# Side chains at a minibinder interface with a UspA domain

The target was a UspA domain-containing protein: MSVVVAHQASSIGHVALQEAAKEANLRQTTMAVIHVAEGVDLDVIEAHKAGLSDEIAKVLAEVDQDSVEWTLQVTTGDDVAEAIFDAFADTDVELLVIGARRRSPVGKLILGSVTQTIILNADVPVLVVKD

The starting minibinder was: SAARREAEADARDKLHQILNRAPPKLSEPKHPARLIDTDGNTIIELYFLEGMTKEELSRQGEDYIARLAAQ

This is the structural model for those sequences.
Amino acid sequence: MSVVVAHQASSIGHVALQEAAKEANLRQTTMAVIHVAEGVDLDVIEAHKAGLSDEIAKVLAEVDQDSVEWTLQVTTGDDVAEAIFDAFADTDVELLVIGARRRSPVGKLILGSVTQTIILNADVPVLVVKD
Amino acid sequence: SAARREAEADARDKLHQILNRAPPKLSEPKHPARLIDTDGNTIIELYFLEGMTKEELSRQGEDYIARLAAQ
């Protein structure tokens, strides 16, 4: 079983990644990072993957979670929630971690439609992290 | 305290966002969803059960918020 952390922007939210790694460590399992890239072709995907991998390694070291075994998958799709679910369909998932980001000038936390869809439709426990 | 009232308002806001998107009745069993802040404190936790209505989900969320306020 593994802990999955999913992200839909050009970079991975540090807090969500750190919380997923802490959960994987507590559960003595691996972490699978899923990044849904928007509107990119295959050539750009590999460059993104290298940069994201370097950032993940640094972020995990910041919280002493650099011993957690992890993988990175970069995927695409028109329906972001579906792309996330499809990315781990062959994985035995214990927990899905996803970030919720500020979208308001006054700093109010907004879940967003993808996060709400995941909360309502996931077949596994969901941890939403204020990132 | 001001911090506790802000946490309760945040929890209620997230409950409303989820309720607005939820179908009138859940068709399949689901797993819990837990929302935490940057300090790791739980804002709200919800369990989604097969056959649960929006009204039942709303009641569960308000019960959670009431228990949080009693601490």
């Amino acid at each position: 079983m593994s802990v999955v952390v999913a992200h839909q922007a050009s970079s991975i939210g540090h807090v969500a990644l750190q919380e997923a790694a802490k959960e994987a460590n507590l559960r003595q399992t691996t972490m699978a990072v899923i990044h849904v890239a928007e509107g990119v072709d295959l050539d750009v995907i590999e460059a993104h993957k290298a940069g994201l991998s370097d950032e993940i390694a640094k972020v995990l070291a910041e919280v002493d979670q650099d011993s957690v075994e992890w993988t990175l998958q970069v995927t695409t799709g028109d329906d972001v929630a579906e792309a996330i679910f499809d990315a781990f369909a062959d994985t035995d998932v214990e927990l899905l971690v996803i970030g919720a980001r500020r979208r308001s000038p006054v700093g109010k936390l907004i879940l967003g439609s993808v996060t709400q869809t995941i909360i309502l439709n996931a077949d596994v426990p969901v941890l939403v992290v204020k990132d | 305290s001001a911090a506790r009232r802000e946490a309760e308002a945040d929890a209620r806001d997230k409950l409303h966002q989820i309720l607005n998107r939820a179908p009138p009745k859940l068709s399949e069993p689901k797993h819990p969803a837990r929302l935490i802040d940057t300090d790791g404190n739980t804002i709200i936790e919800l369990y989604f059960l097969e056959g649960m209505t929006k009204e039942e989900l709303s009641r569960q969320g308000e019960d959670y918020i009431a228990r949080l306020a009693a601490q």

All structures and changes in binding described here were computed, and none was measured.

## The paired strands and the first helix

In the first trial, R34Y+L35T was predicted to diminish binding sharply. Binder Arg34 had paired its backbone with target Val126 and Val128 and formed a salt bridge with Glu23, while binder Leu35 lay against target Leu111 and Val128. The variant could not be placed reliably, perhaps because it gave up a charge and some nonpolar surface together.

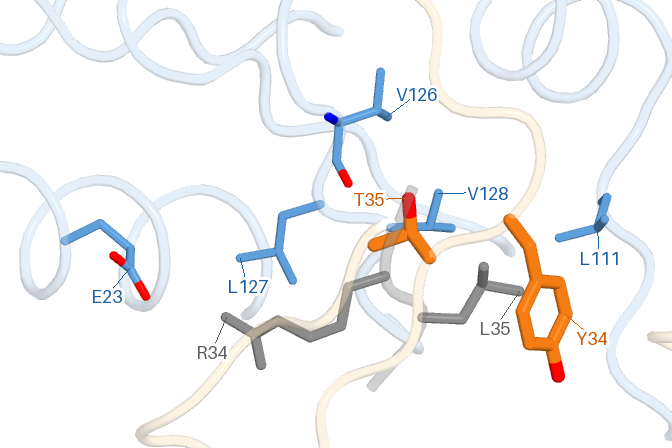
R34Y+L35T laid onto the earlier pose, with old side chains gray, new ones orange, and target Glu23, Leu111 and Val128 blue. In every panel, a dashed line is a polar contact in that particular model; only those that persist from model to model count as bonds in the text.

Q17W+A22F was computed to be strongly unfavorable. Binder Gln17 had hydrogen-bonded to the backbone of target Leu111, and binder Ala22 had touched target Leu120. No dependable binding mode emerged, and the large rings may have been hard to accommodate.

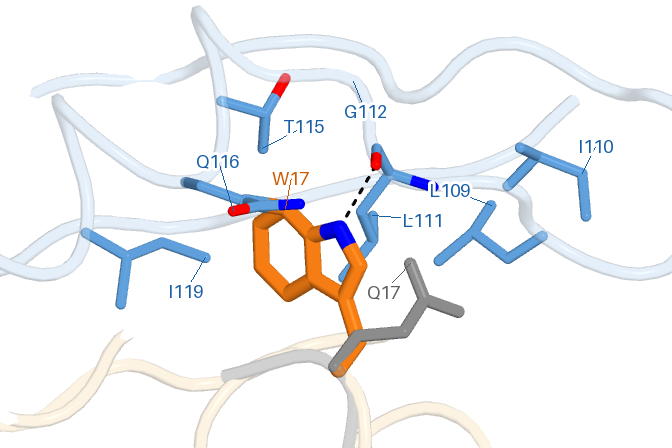
Q17W beside target Ile110, Leu111 and Gln116.

## The approach to the first strand

D13S+P32L was expected to hurt badly. Binder Asp13 had made a salt bridge with target Lys108, and binder Pro32 had rested on target Pro125 while bonding to the backbone of Val126. Serine carries no charge and leucine lacks proline's rigidity, so either change could explain the variant's uncertain placement.

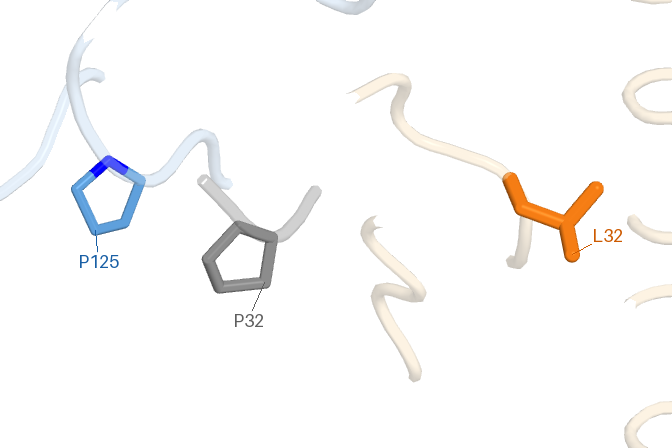
P32L laid onto the earlier pose near target Pro125.

For K30L+P32Q, the prediction was greatly diminished binding, with no trustworthy pose. Binder Lys30 had only grazed target Leu120, Asn121 and Ala122. Suspicion therefore fell on the loss of binder Pro32, whose ring may have prepared the backbone for strand pairing, although it was never changed alone.

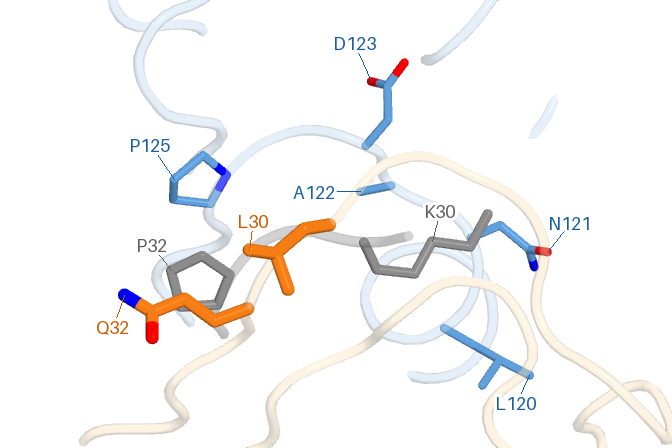
K30L+P32Q near target Leu120, Asn121 and Pro125.

## Polar side chains on the first helix

D10Y+Q17H was computed to be highly unfavorable. Binder Asp10 had made only glancing contact with target Leu109 and Lys130, whereas binder Gln17 held the backbone of target Leu111. Histidine can form hydrogen bonds, but with different reach and geometry, and the modelled complex was too uncertain to show whether that mattered.

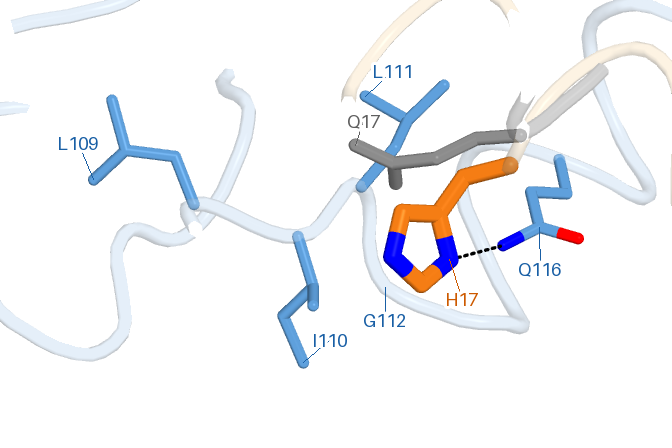
Q17H beside target Leu109, Leu111 and Gln116.

R21M+D37L was predicted to diminish binding severely. Binder Arg21 had stretched across target Ser113, Gln116 and Leu120 and hydrogen-bonded to Thr117, while binder Asp37 scarcely reached target Lys130. The variant had no clear binding position. Methionine kept a long flexible chain, but arginine's polar tip may have been needed.

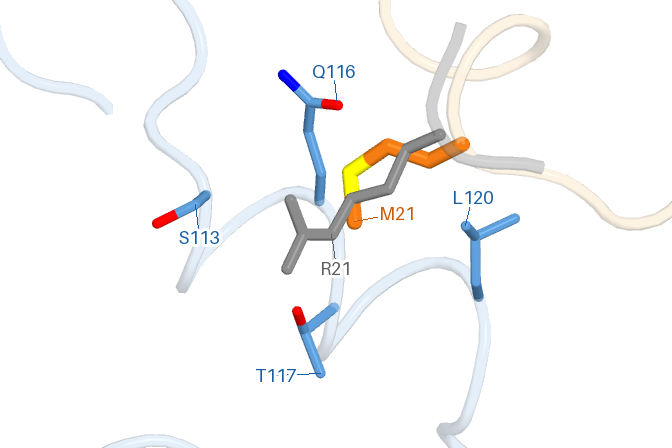
R21M near target Ser113, Gln116, Thr117 and Leu120.

## The loops flanking the first strand

H31A+T38R was expected to help, and it became the current lead. At binder position 31, alanine lost histidine's hydrogen bond to the backbone of target Asp123 but still touched Asp123, Val124 and Pro125. Binder Thr38 had leaned on target Lys130, whereas the new arginine formed a salt bridge with target Asp131, and binder Ile43 now met that lysine. The added charge pair was a plausible contributor, though the two changes were not separated.

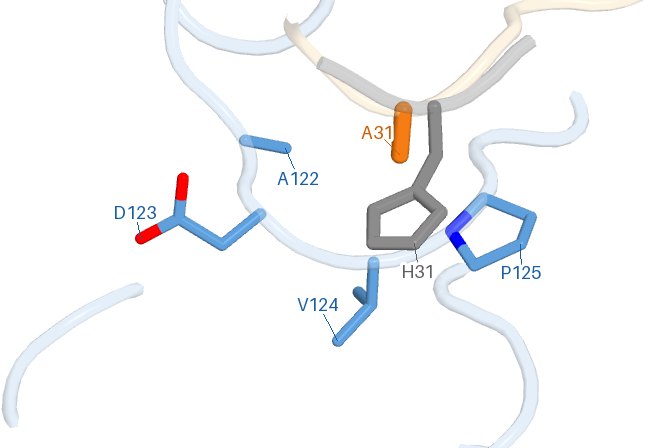
H31A beside target Asp123, Val124 and Pro125.

## The nonpolar center and its borders

Against the current lead, I18K+L35R was computed to be very unfavorable. Binder Ile18 had nestled among target Leu111, Ile119 and Leu120, with binder Leu35 covering part of the same nonpolar patch. No reliable complex was obtained, probably because burying charges strips away their water without supplying a partner.

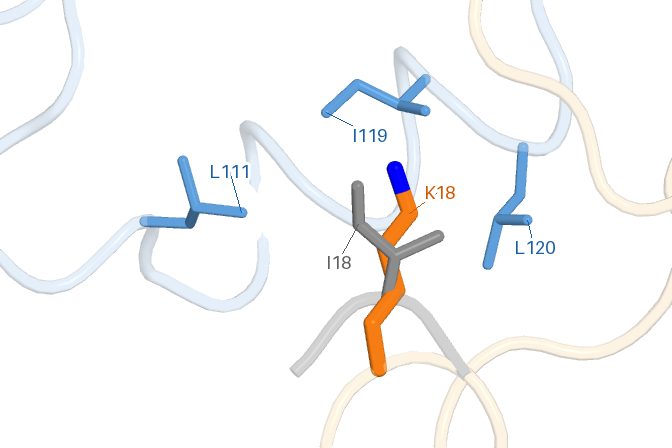
I18K laid onto the earlier pose among target Leu111, Ile119 and Leu120.

R34A+I36V was expected to hurt considerably. Both binder residues had made backbone hydrogen bonds to the target strand and touched its Leu127, and the isoleucine also reached target Glu19 and Val129. Smaller side chains can keep such backbone bonds, so the unsettled pose suggested that side-chain packing mattered too.

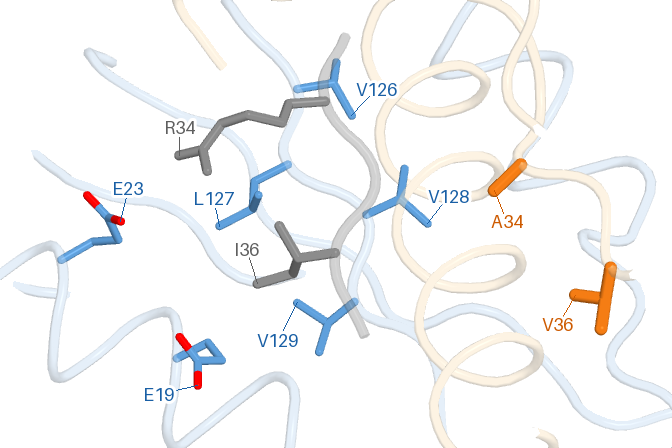
R34A+I36V laid onto the earlier pose near target Glu19, Glu23, Leu127 and Val129.

Binding was predicted to diminish steeply with Q17L+R34A, which also lacked a credible pose. Leucine's side chain could not replace the hydrogen bond from binder Gln17 to target Leu111. Alanine offered less surface to target Leu127 than arginine had, and it generally favors helices over strands.

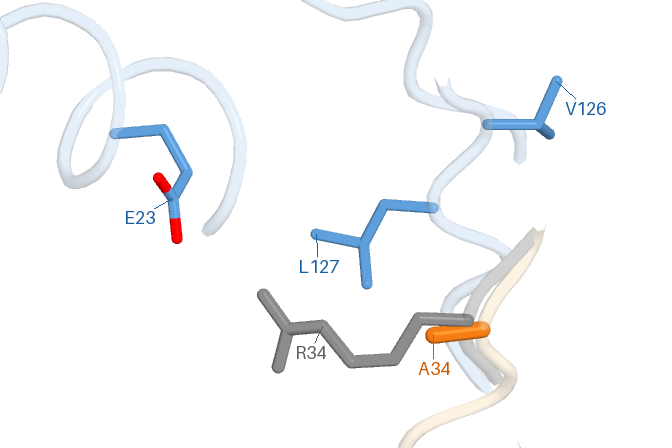
R34A near target Glu23, Val126 and Leu127.

R21E+I36V was computed to be markedly unfavorable. Binder Glu21 touched only target Gln116, losing arginine's contacts with Ser113 and Leu120. Binder Val36 kept the strand pairing but no longer reached target Glu19. Elsewhere, binder Leu35 left target Leu111, and binder Ala31 gained a backbone bond to target Ala122. The shorter side chains seemed to cover too little of the target.

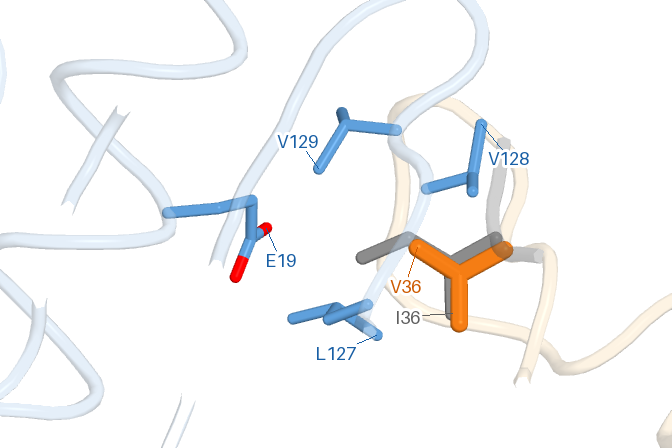
I36V beside target Glu19, Leu127 and Val129.

D10S+A33L was expected to hurt greatly. In the current lead, binder Asp10 formed a salt bridge with target Lys130, and binder Ala33 sat against target Ile119. Removing the charge or crowding the alanine's site could each account for the absence of a well-defined complex.

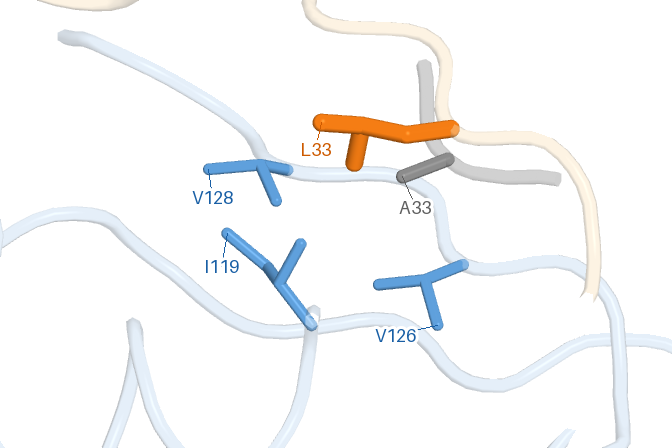
A33L near target Ile119, Val126 and Val128.

## Around the end of the first helix

I18Y+R21H was predicted to diminish binding substantially. Binder Ile18 and Arg21 had together covered target Leu111, Ser113, Gln116, Ile119 and Leu120. Flat rings may have fitted this surface less well than the aliphatic chains, but the variant's position was too doubtful to tell.

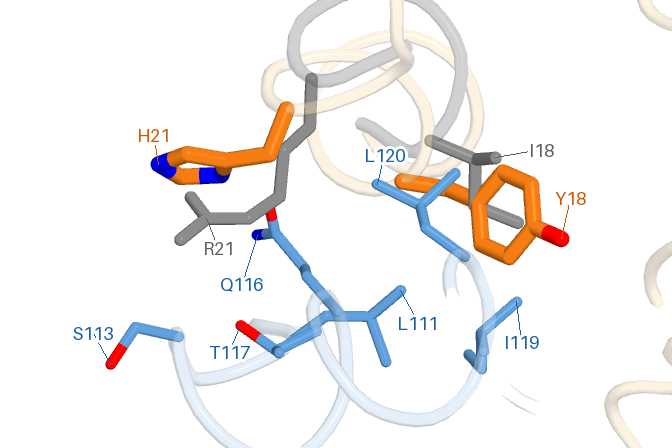
I18Y+R21H near target Leu111, Gln116, Ile119 and Leu120.

H16E+N20A was computed to be favorable and was carried into the current lead. Neither binder position made lasting contact with the target before or after, although binder Ala31 gained a backbone hydrogen bond to target Ala122. The contacts did not clearly explain the result. Glutamate and alanine favor helices more than histidine and asparagine do, so a steadier helix was one possibility.

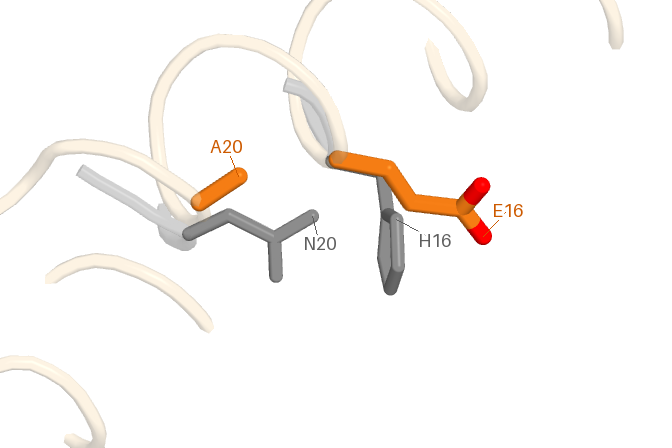
H16E+N20A on the binder, with no target residue close enough to draw.

## Where the helix and strand meet the target

With A33M+R38N, binding was predicted to diminish heavily. Binder Met33 kept alanine's contact with target Ile119 and added Val126 and Val128. Binder Arg38 had by now been hydrogen-bonding to the backbone of target Asp131, whereas asparagine merely brushed target Lys130. Binder Leu35 and Ile43 lost target Leu111 and Lys130, respectively. Methionine's bulk may have disturbed its neighbors, or the arginine's reach may have been missed.

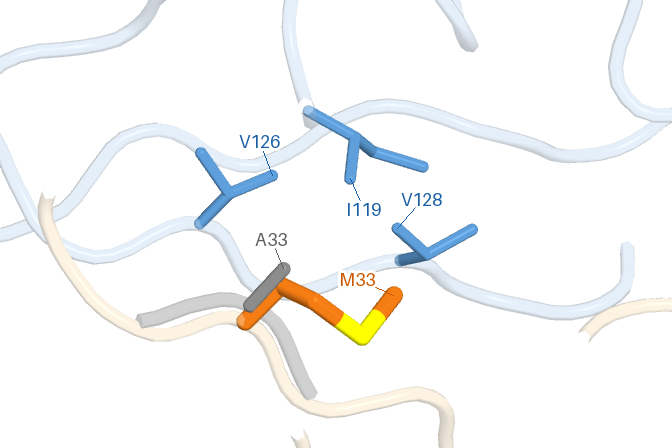
A33M among target Ile119, Val126 and Val128.

D10W+F48V was expected to hurt severely, and no convincing pose was found. Tryptophan could not keep the salt bridge between binder Asp10 and target Lys130. Binder Phe48 had covered target Ile119 and Leu120, which valine was probably too short to do.

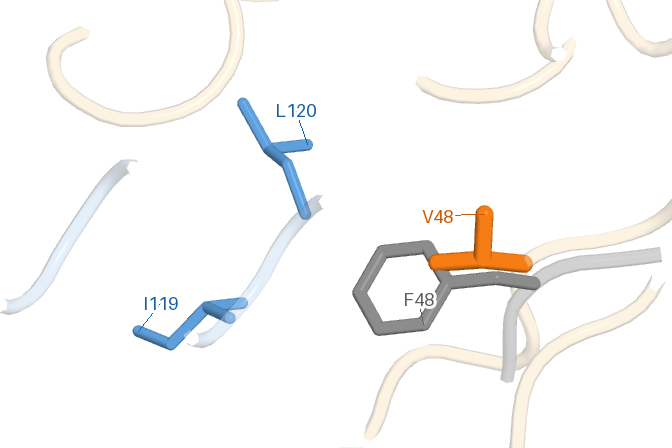
F48V near target Ile119 and Leu120.

K14F+A31K was predicted to boost binding greatly, and both changes joined the current lead. Binder Lys14 had touched target Leu109 and Leu111 and bonded to the former's backbone. Phenylalanine instead lay among target Leu111, Ile119 and Val128. Binder Lys31 kept alanine's contacts with target Asp123 through Pro125 but lost the backbone bond to Ala122.

New salt bridges linked binder Glu6 to target Arg102 and Lys130, and binder Asp10 to target Arg102. Meanwhile, binder Arg21 lost a hydrogen bond to target Thr117, and binder Leu35 parted from target Leu111. Filling the nonpolar patch with a ring was an attractive explanation, but neither change was tried alone.

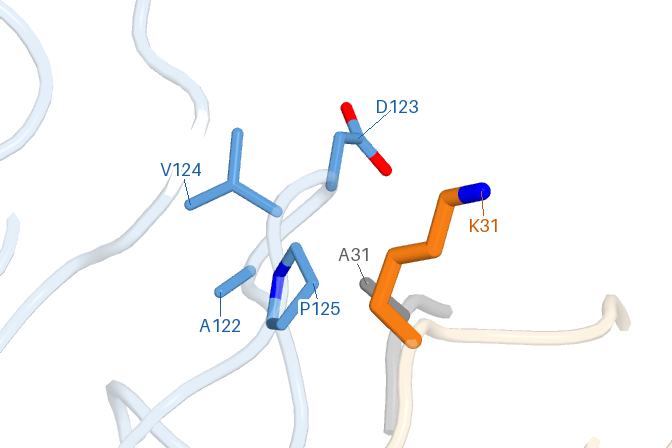
A31K beside target Ala122, Asp123, Val124 and Pro125.

Q17F+L35Y was computed to be unfavorable, leaving the current lead in place. Binder Phe17 touched target Ile110, Leu111 and Gln116 and made a backbone hydrogen bond to the last, but gave up glutamine's bonds to the backbone of target Leu109 and Leu111. Binder Tyr35 kept leucine's contacts with target Leu109 and Val128 and added Lys130. Binder Asp10 settled against target Lys130 but lost its bridge to Arg102, while binder Ile18 and Arg21 lost target Leu120 and Thr117, respectively. The new packing apparently did not repay these losses.

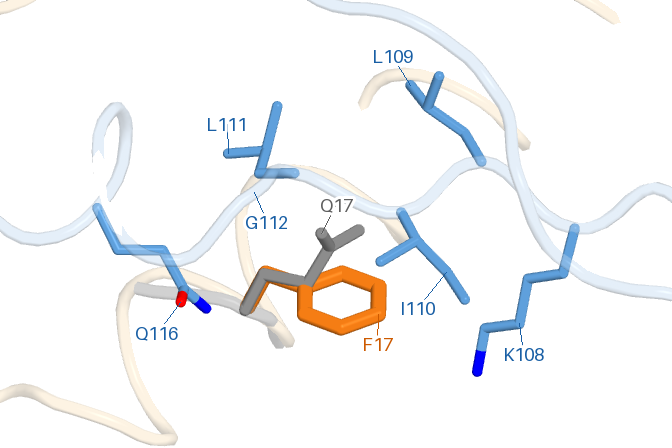
Q17F near target Leu109, Ile110, Leu111 and Gln116.

## The whole interface

The best design carried K14F+H16E+N20A+H31K+T38R and was predicted to bind far better than the start: SAARREAEADARDFLEQILARAPPKLSEPKKPARLIDRDGNTIIELYFLEGMTKEELSRQGEDYIARLAAQ

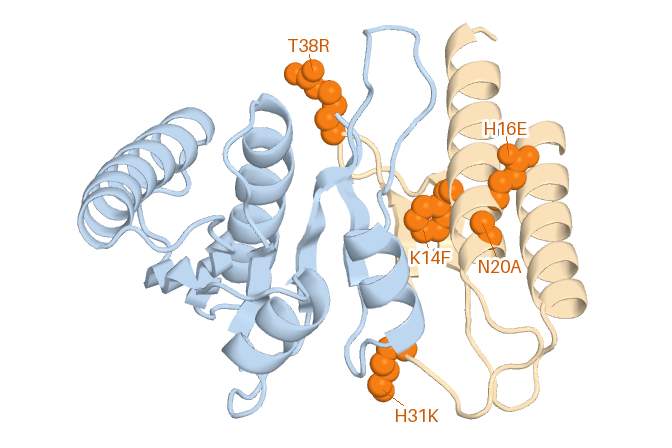
The final complex, with the target pale blue, the binder pale orange and side chains that differ from the start as orange spheres.

The predictions favored a binder whose residues 32 to 36 paired with the backbone of target Val126, Val128 and Lys130. That segment did best with proline at 32, a small alanine at 33, a long arginine at 34, and nonpolar leucine and isoleucine at 35 and 36. Beside it, binder Phe14, Ile18 and Phe48 covered the patch formed by target Leu111, Ile119, Leu120 and Val128.

Around this center, the predictions favored polar groups. Binder Gln17 bonded to the target's loop backbone, binder Arg21 lay along the target's helix, and binder Glu6 and Asp10 paired with target Arg102 and Lys130. Lysine at binder position 31, arginine at 38 and helix-friendly residues at 16 and 20 also accompanied predicted gains.

Because changes came in pairs, each single-position preference remained an inference. With that caution, the predictions argued against charges at binder positions 18 and 35, extra bulk at 22 or 33, smaller side chains at 21, 34, 36 or 48, and giving up binder Asp10, Asp13, Gln17 or Pro32.